# Shaping a nanobody against a ribonuclease P protein

The target was the protein component of ribonuclease P, the enzyme that trims precursor tRNAs, from an unclassified Demequina; the sequence may represent one domain of it. The site was a largely helical surface with adjoining loops, mixing hydrophobic and charged side chains. All structures and binding changes described here came from computation, not experiment.

Target sequence: MRRGSRSGRKTMVVYVERTGDASSIAGFAVSRAVGVAVVRNRVKRRLRAIAAELLPTLPAGTHLVVRALPPAAGSSYETLRRDLRDAASSALRKASL

Starting nanobody: QVQLVESGGALVQPGGSLRLSCAASGFTGPLNIVRWYRQAPGKEREWVAGMNRRLLFTSYEDSVKGRFTISRDDARNTVYLQMNSLKPEDTAVYYCNVLEDRNYWGQGTQVTVSS

Modelled complex:
Amino acid sequence: MRRGSRSGRKTMVVYVERTGDASSIAGFAVSRAVGVAVVRNRVKRRLRAIAAELLPTLPAGTHLVVRALPPAAGSSYETLRRDLRDAASSALRKASL
Amino acid sequence: QVQLVESGGALVQPGGSLRLSCAASGFTGPLNIVRWYRQAPGKEREWVAGMNRRLLFTSYEDSVKGRFTISRDDARNTVYLQMNSLKPEDTAVYYCNVLEDRNYWGQGTQVTVSS
Repeated sequence: MRRGSRSGRKTMVVYVERTGDASSIAGFAVSRAVGVAVVRNRVKRRLRAIAAELLPTLPAGTHLVVRALPPAAGSSYETLRRDLRDAASSALRKASL
Repeated sequence: QVQLVESGGALVQPGGSLRLSCAASGFTGPLNIVRWYRQAPGKEREWVAGMNRRLLFTSYEDSVKGRFTISRDDARNTVYLQMNSLKPEDTAVYYCNVLEDRNYWGQGTQVTVSS
């Protein structure tokens, strides 16, 4: 049974992997295609804040990796929240199969 | 004072259903991050399900997916765990957990699945 999966939205791709670790963690990848360093850092900080809100409700030992896509730079915080939530939910459903 | 009270635990036959409630009082608004845990005799407490109201997000431990469902009634500040297709392995004390400024725990409700 596959333990890792991914799901994409307009602003990002979210990867989910179930591990044997006791805690859940989140990682972020924001490529140069998203923008200059200031823009990339802002996107990363916003995604980190959203992920921190989500992590307490994930299964123990869940690794969440968020890869930002170019539209993330111009998107509102609420759009990023919706995309992260929806992509994570979809990826978790796929991983449980 | 902040309080969480679980209820709805009972003795039920395999294949049966139960609905657990977690009634919250003393909180200033609707519950946001609510988790269900369970502890079987002689075992460590384990995570079962989680809900984040603001994110409209729920998640479940693999062994209960498709059988258990979290829901809520914001007017009563109550969260539910609907448990269907119960198995003997689901026998445990079930605990509600609310995460706000700290972890808040209820005292638990006993679920026993036995023929």

Numbering is sequential along each chain, rather than by an antibody scheme, and substitutions were always in the binder. In the starting model, CDR2 lay against target E53, L54, T57, R81 and R85, while CDR1 and CDR3 met at target P56.

## Round 1

The first substitution was L to W at position 55, in CDR2. The leucine rested against target E53, L54 and R81, with its backbone hydrogen-bonded to R85. The variant was predicted to bind more weakly and was dropped. It could not be placed reliably, perhaps because tryptophan was too bulky for that space.

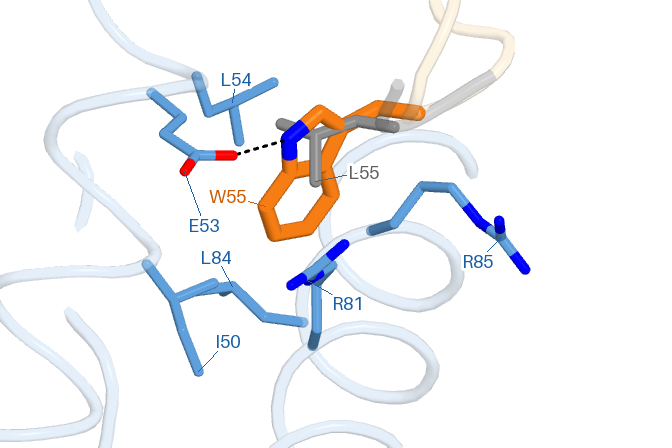
L to W at position 55 near target E53, L54, R81 and R85, with the old side chain gray, the new one orange and target residues blue. The close-ups each come from a single predicted structure, whose polar contacts are dashed; some don't hold up in repeat predictions, and the text doesn't count them.

## Round 2

This round combined R to S at position 54, L to G at 56 and D to S at 101. Binder R54 formed a salt bridge with target E53 and a backbone hydrogen bond to R81, whose like charge lay close by. Binder L56 only grazed target R85, and D101, in CDR3, had no lasting contact.

The combination was predicted to bind better and became the best design so far. The serine at 54 kept the backbone bond and added a hydrogen bond to target R81, while the other two positions stayed peripheral. Relief of charge repulsion may have helped, but no substitution was tested alone.

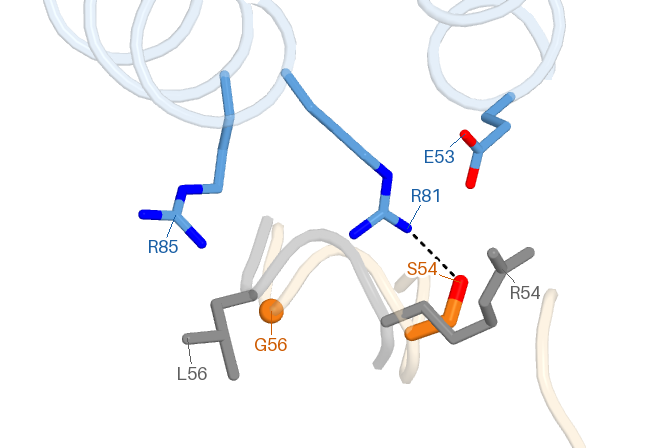
R to S at position 54 and L to G at 56, with target E53, R81 and R85.

## Round 3

Next came S to I at position 59, where the serine hydrogen-bonded to the backbone of target T57. This was predicted to stabilize the complex and was carried forward. The isoleucine reached target L92 and L97, and binder N52 gained packing and a hydrogen bond with target T57. Covering those leucines was probably worth more than the serine's polar contact.

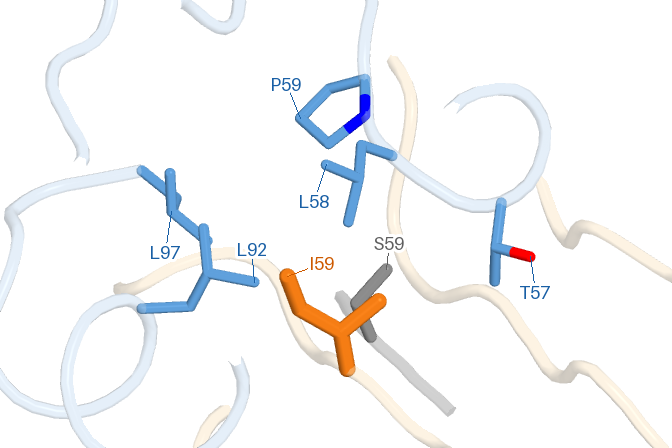
S to I at position 59, with target T57, L58, L92 and L97.

## Round 4

L to W at position 55 was tried on this new background, where the leucine still touched target E53, L54 and R81. The variant was far less likely to bind, by the model, and had no dependable pose. The isoleucine at 59 apparently did nothing to make room for tryptophan.

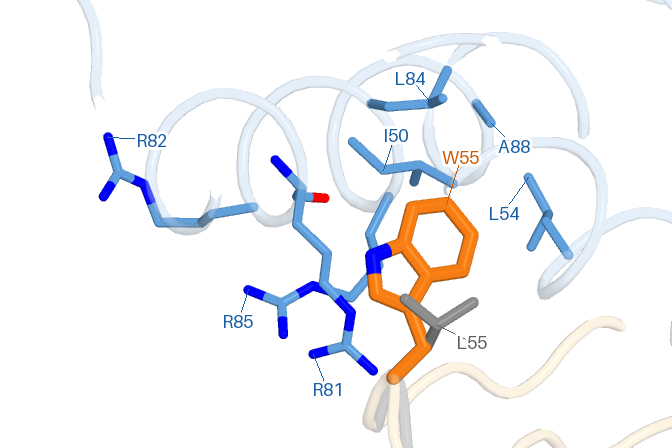
L to W at position 55, with target I50, L54, R81 and R85.

## Round 5

The substitutions were R to T at position 35, S to E at 54 and L to D at 55. Binder R35 hydrogen-bonded to the backbone of target P56, S54 now bonded to target E53 and R81, and L55 lay against target L54 and its neighbors.

The set was predicted to be strongly deleterious, and no convincing complex emerged. Placing acids beside target E53 may have been costly, as may removing the leucine or the arginine's reach.

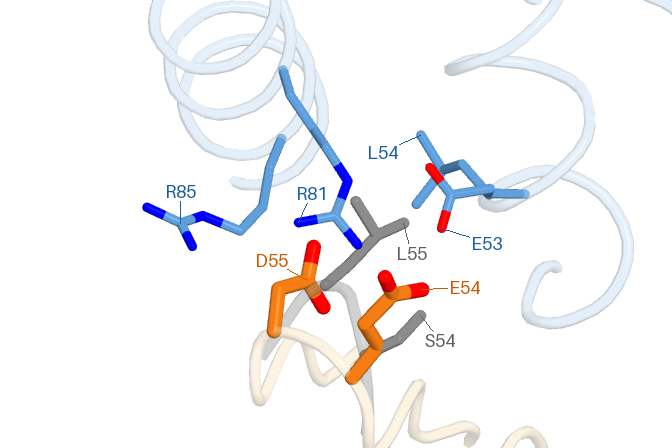
L to D at position 55 and S to E at 54, with target E53, L54, R81 and R85.

## Round 6

Here the changes were N to S at position 52, S to R at 54 and E to R at 100. Binder N52 hydrogen-bonded to target T57 and the E53 backbone, S54 bonded to target E53 and R81, and E100 made no persistent contact.

Predicted to bind more tightly, this became the best design so far. The restored R54 recovered its salt bridge to target E53, S52 made only light contact, and R100 stayed free. Binder W47 gained a bond to the target T57 backbone and contact with L58, and I59 met target T57; binder F57 lost target L58, and K65 lost its bond to target L92. The smaller serine may have let the surfaces settle together, though its share cannot be separated.

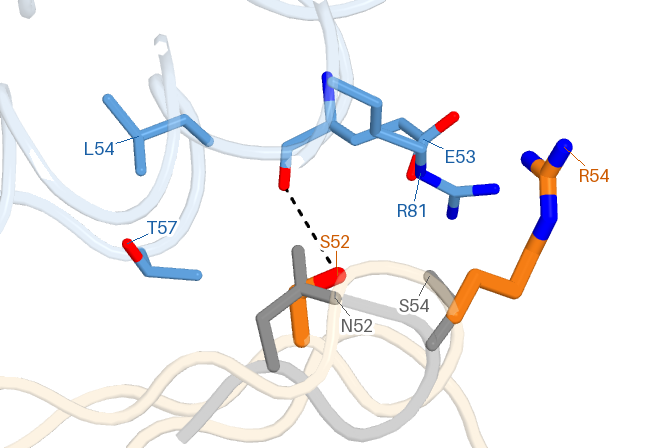
S to R at position 54 and N to S at 52, with target E53, L54, T57 and R81.

## Round 7

This round made R to L at position 54, L to Y at 55 and F to L at 57. Binder R54 paired with target E53, L55 nestled against target E53, L54, R81 and R85, and F57 covered target L54, T57 and S89. Binding was predicted to be much worse, and the pose was uncertain. Losing the salt bridge while reshaping both hydrophobic side chains probably spoiled the fit.

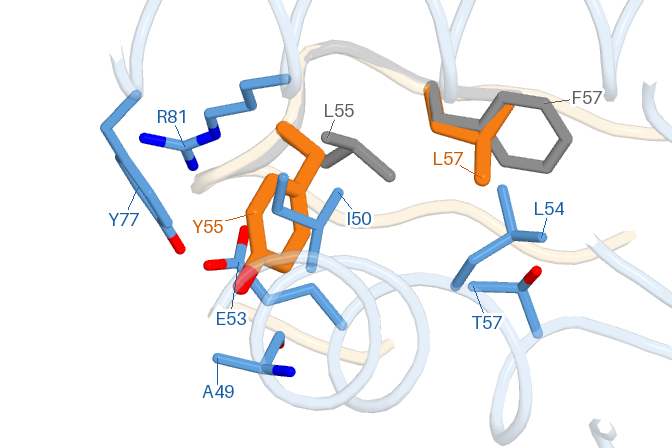
F to L at position 57 and L to Y at 55, with target E53, L54, T57 and R81.

## Round 8

In CDR1, I to F at position 33 replaced a side chain resting on target P56. It was predicted to destabilize the complex greatly. The ring touched target E53 as well as P56, but the binder shifted. Its R35 and R54 lost their bonds to target P56 and R81, and W47 traded target L97 for L92. The larger side chain seemed to pry the binder out of position, and new R35 contacts did not compensate.

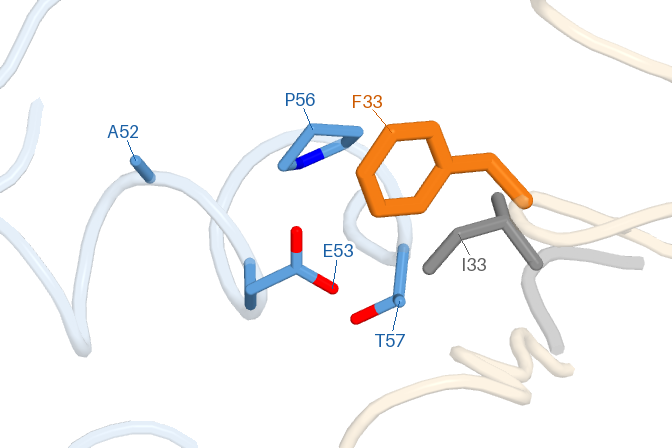
I to F at position 33, with target A52, E53, P56 and T57.

## Round 9

The substitutions were R to K at position 35, M to E at 51 and L to M at 55. Binder R35 bonded to the target P56 backbone, M51 brushed target T57, and L55 lay between target L54 and R85.

The variant was predicted to bind far more weakly. All three replacements kept the old contacts, and packing elsewhere changed only modestly, so the contacts did not explain the loss. Position 51 often faces a nanobody's core, where a charge could be disruptive.

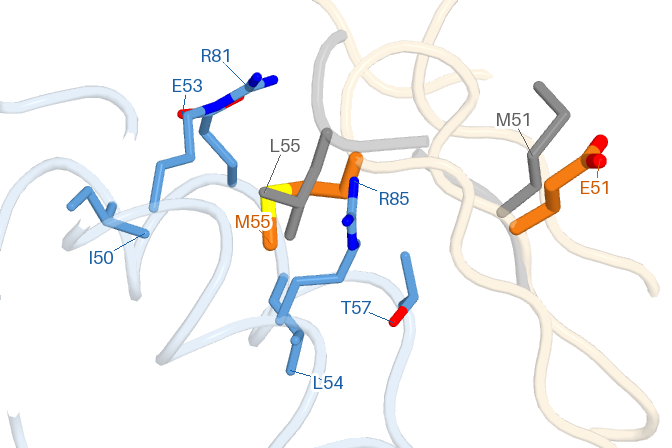
L to M at position 55 and M to E at 51, with target E53, L54, T57 and R85.

## Round 10

Next were S to Q at position 52, L to E at 55 and I to F at 59. Binder S52 skimmed target E53 and T57, L55 contacted target E53, L54, R81 and R85, and I59 lay on target T57, L58 and L97. The model made this design much less likely to bind and could not settle on a pose. Crowding at 52 or 59, or the charge at 55, could each have been responsible.

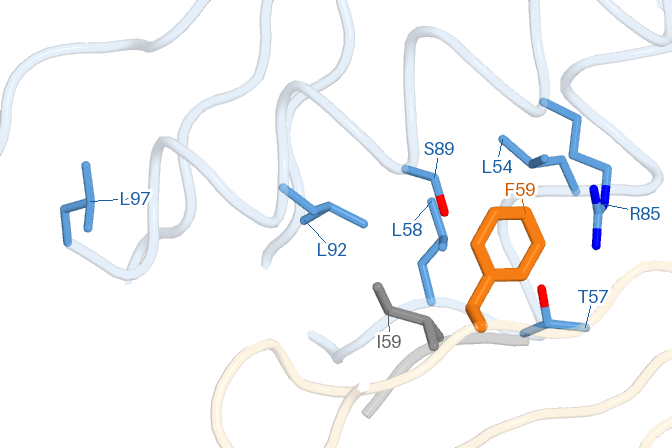
I to F at position 59, with target T57, L58, L92 and L97.

## Round 11

F to Y at position 57 added a hydroxyl to the ring covering target L54, T57 and S89. The substitution was predicted to be highly deleterious, leaving no trustworthy pose. The ring's tip may have lacked either the room or a partner for a polar group.

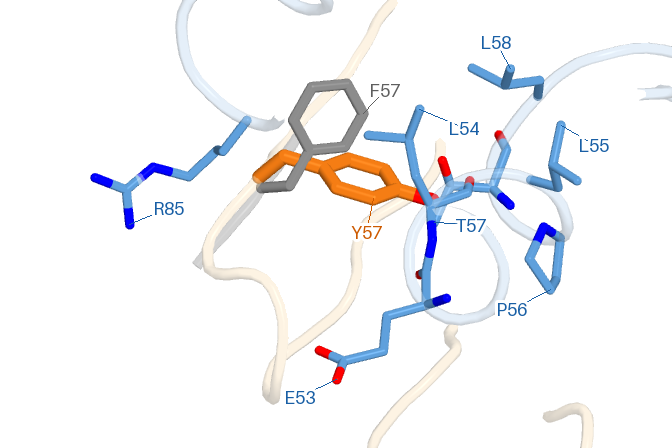
F to Y at position 57, with target L54, T57, L58 and R85.

## Round 12

This round brought G to N at position 50, L to M at 55 and F to W at 57. Binder G50 lay just within reach of target T57, while L55 and F57 shared target L54.

The design was predicted to bind far worse. It adopted a different pose, with N50 at target H63 and V65, M55 at target R3, G4 and E17, and W57 at target G4, S5, Y15 and V16. Added bulk at 50 or 57 may have excluded it from the original site.

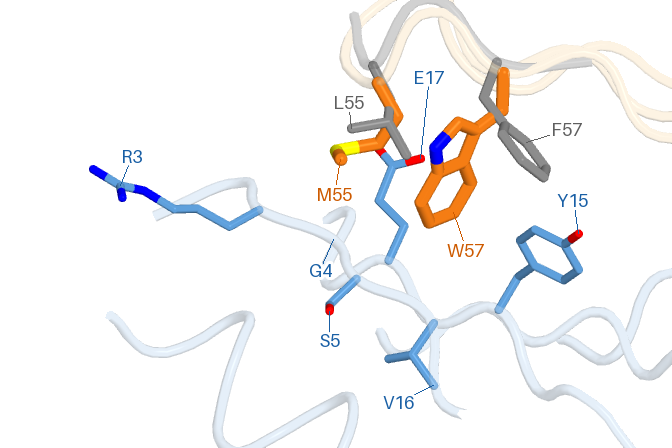
F to W at position 57 and L to M at 55, with target R3, G4, Y15 and E17.

## Round 13

L to E at position 55 was now tested alone, replacing the leucine against target E53, L54, R81 and R85. A large destabilization of the complex was predicted, with no reliable placement. Despite the nearby arginines, this spot appeared to need hydrophobic packing, and target E53 could also repel an acid.

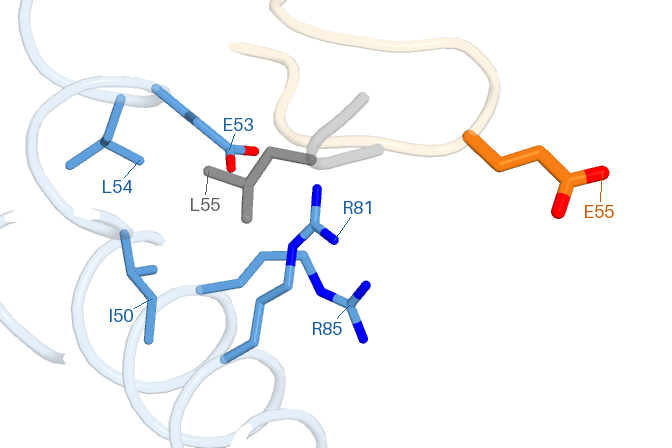
L to E at position 55, with target E53, L54, R81 and R85.

## Round 14

L to P at position 31 altered a CDR1 residue with no regular target contact. The variant was predicted to bind much more weakly and lacked a credible pose. Contacts offered no explanation, but proline may have distorted the loop leading to binder I33 and R35.

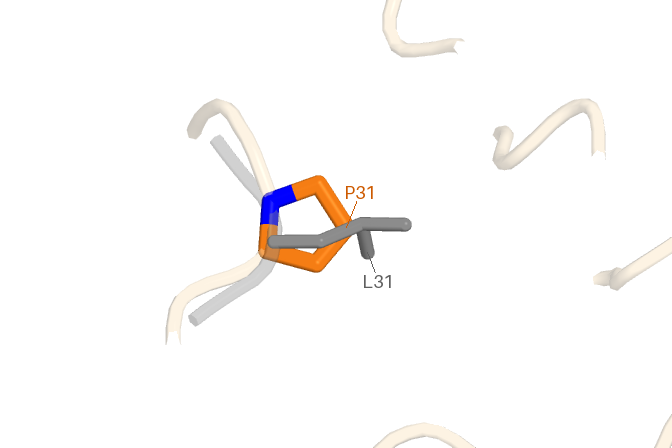
L to P at position 31, with no target residue near enough to be drawn.

## Round 15

The changes were I to Q at position 33, G to Y at 56 and I to T at 59. Binder I33 sat on target P56, G56 grazed target R85, and I59 covered target T57, L58 and L97.

Together they were predicted to be severely deleterious. Binder Q33 gained a hydrogen bond to target E53 and Y56 stayed marginal, but T59 made only glancing contacts. Binder W47 and D62 both lost target L97, suggesting that new CDR1 bonds could not make up for loosening this end of the interface.

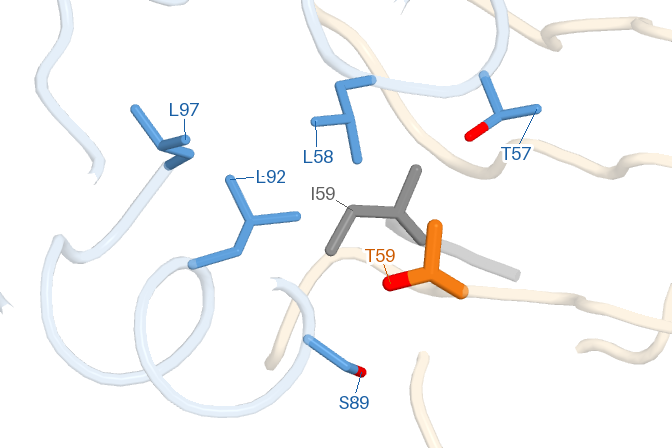
I to T at position 59, with target T57, L58, L92 and L97.

## Round 16

This round combined G to T at position 50, G to D at 56 and I to Q at 59. The glycines lightly touched target T57 and R85, respectively, and the isoleucine lay against target T57, L58 and L97. By the model, binding became far less likely, and no pose was well defined. Filling the space at 50 or making 59 polar were plausible causes.

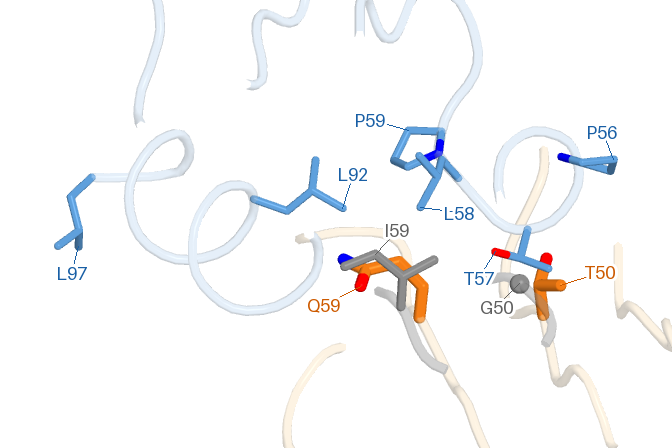
I to Q at position 59 and G to T at 50, with target T57, L58, L92 and L97.

## Round 17

The substitutions were R to K at position 54, F to Y at 57 and I to F at 59. The old residues paired with target E53, covered target L54 and contacted target L97, respectively. The variant was predicted to bind much worse and could not be positioned with confidence. Given round 11, the tyrosine alone might have accounted for this.

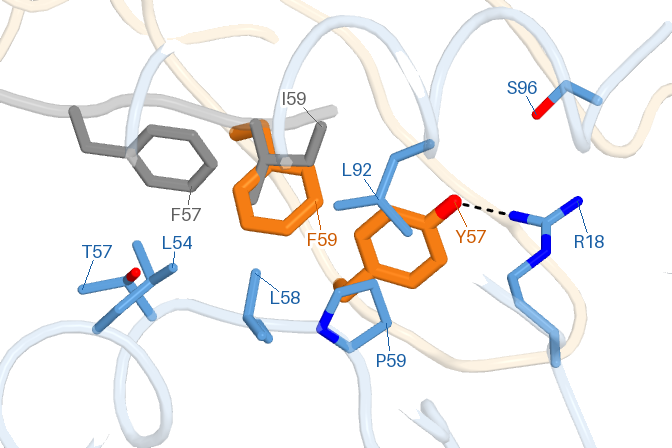
I to F at position 59 and F to Y at 57, with target L54, T57, L58 and L92.

## The final design

The best design overall came from round 6. It had a confidently modelled interface and was predicted to bind far better than the start. It carried N to S at position 52, L to G at 56, S to I at 59, E to R at 100 and D to S at 101, with position 54 back to arginine.

Final sequence: QVQLVESGGALVQPGGSLRLSCAASGFTGPLNIVRWYRQAPGKEREWVAGMSRRLGFTIYEDSVKGRFTISRDDARNTVYLQMNSLKPEDTAVYYCNVLRSRNYWGQGTQVTVSS

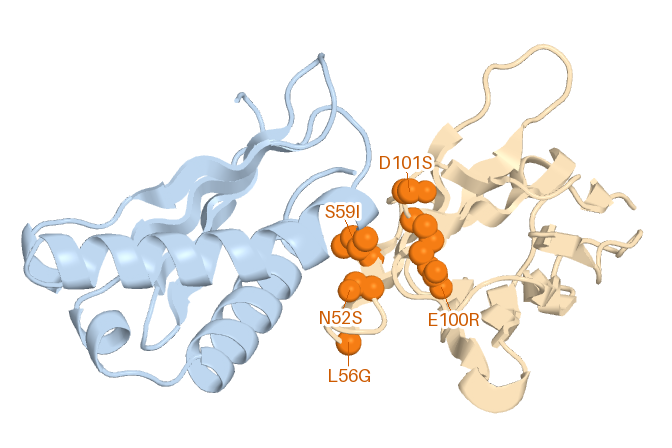
The whole final complex, with the target pale blue, the binder pale orange and side chains that differ from the start as orange spheres.

## What this target wants

The predictions favored closely fitting hydrophobic side chains: leucine at binder position 55 between target L54 and R85, phenylalanine at 57 over target L54, T57 and S89, and isoleucine at 59 against target L58 and L97. That isoleucine was the only gain traced to a single substitution.

Around this core, binder I33 and L99 covered target P56, R35 bonded to its backbone, and framework W47, D62 and K65 engaged target L58, L97 and R93, respectively. Position 54 suited an arginine paired with target E53, although serine also appeared in improved designs. Small residues at 50, 52 and 56 accompanied the best prediction, but were never tested in isolation.

The predictions argued against tryptophan or an acid at 55, tyrosine at 57, phenylalanine at 33 and proline at 31. Polar or aromatic replacements for I59 also fared poorly, though only in combinations.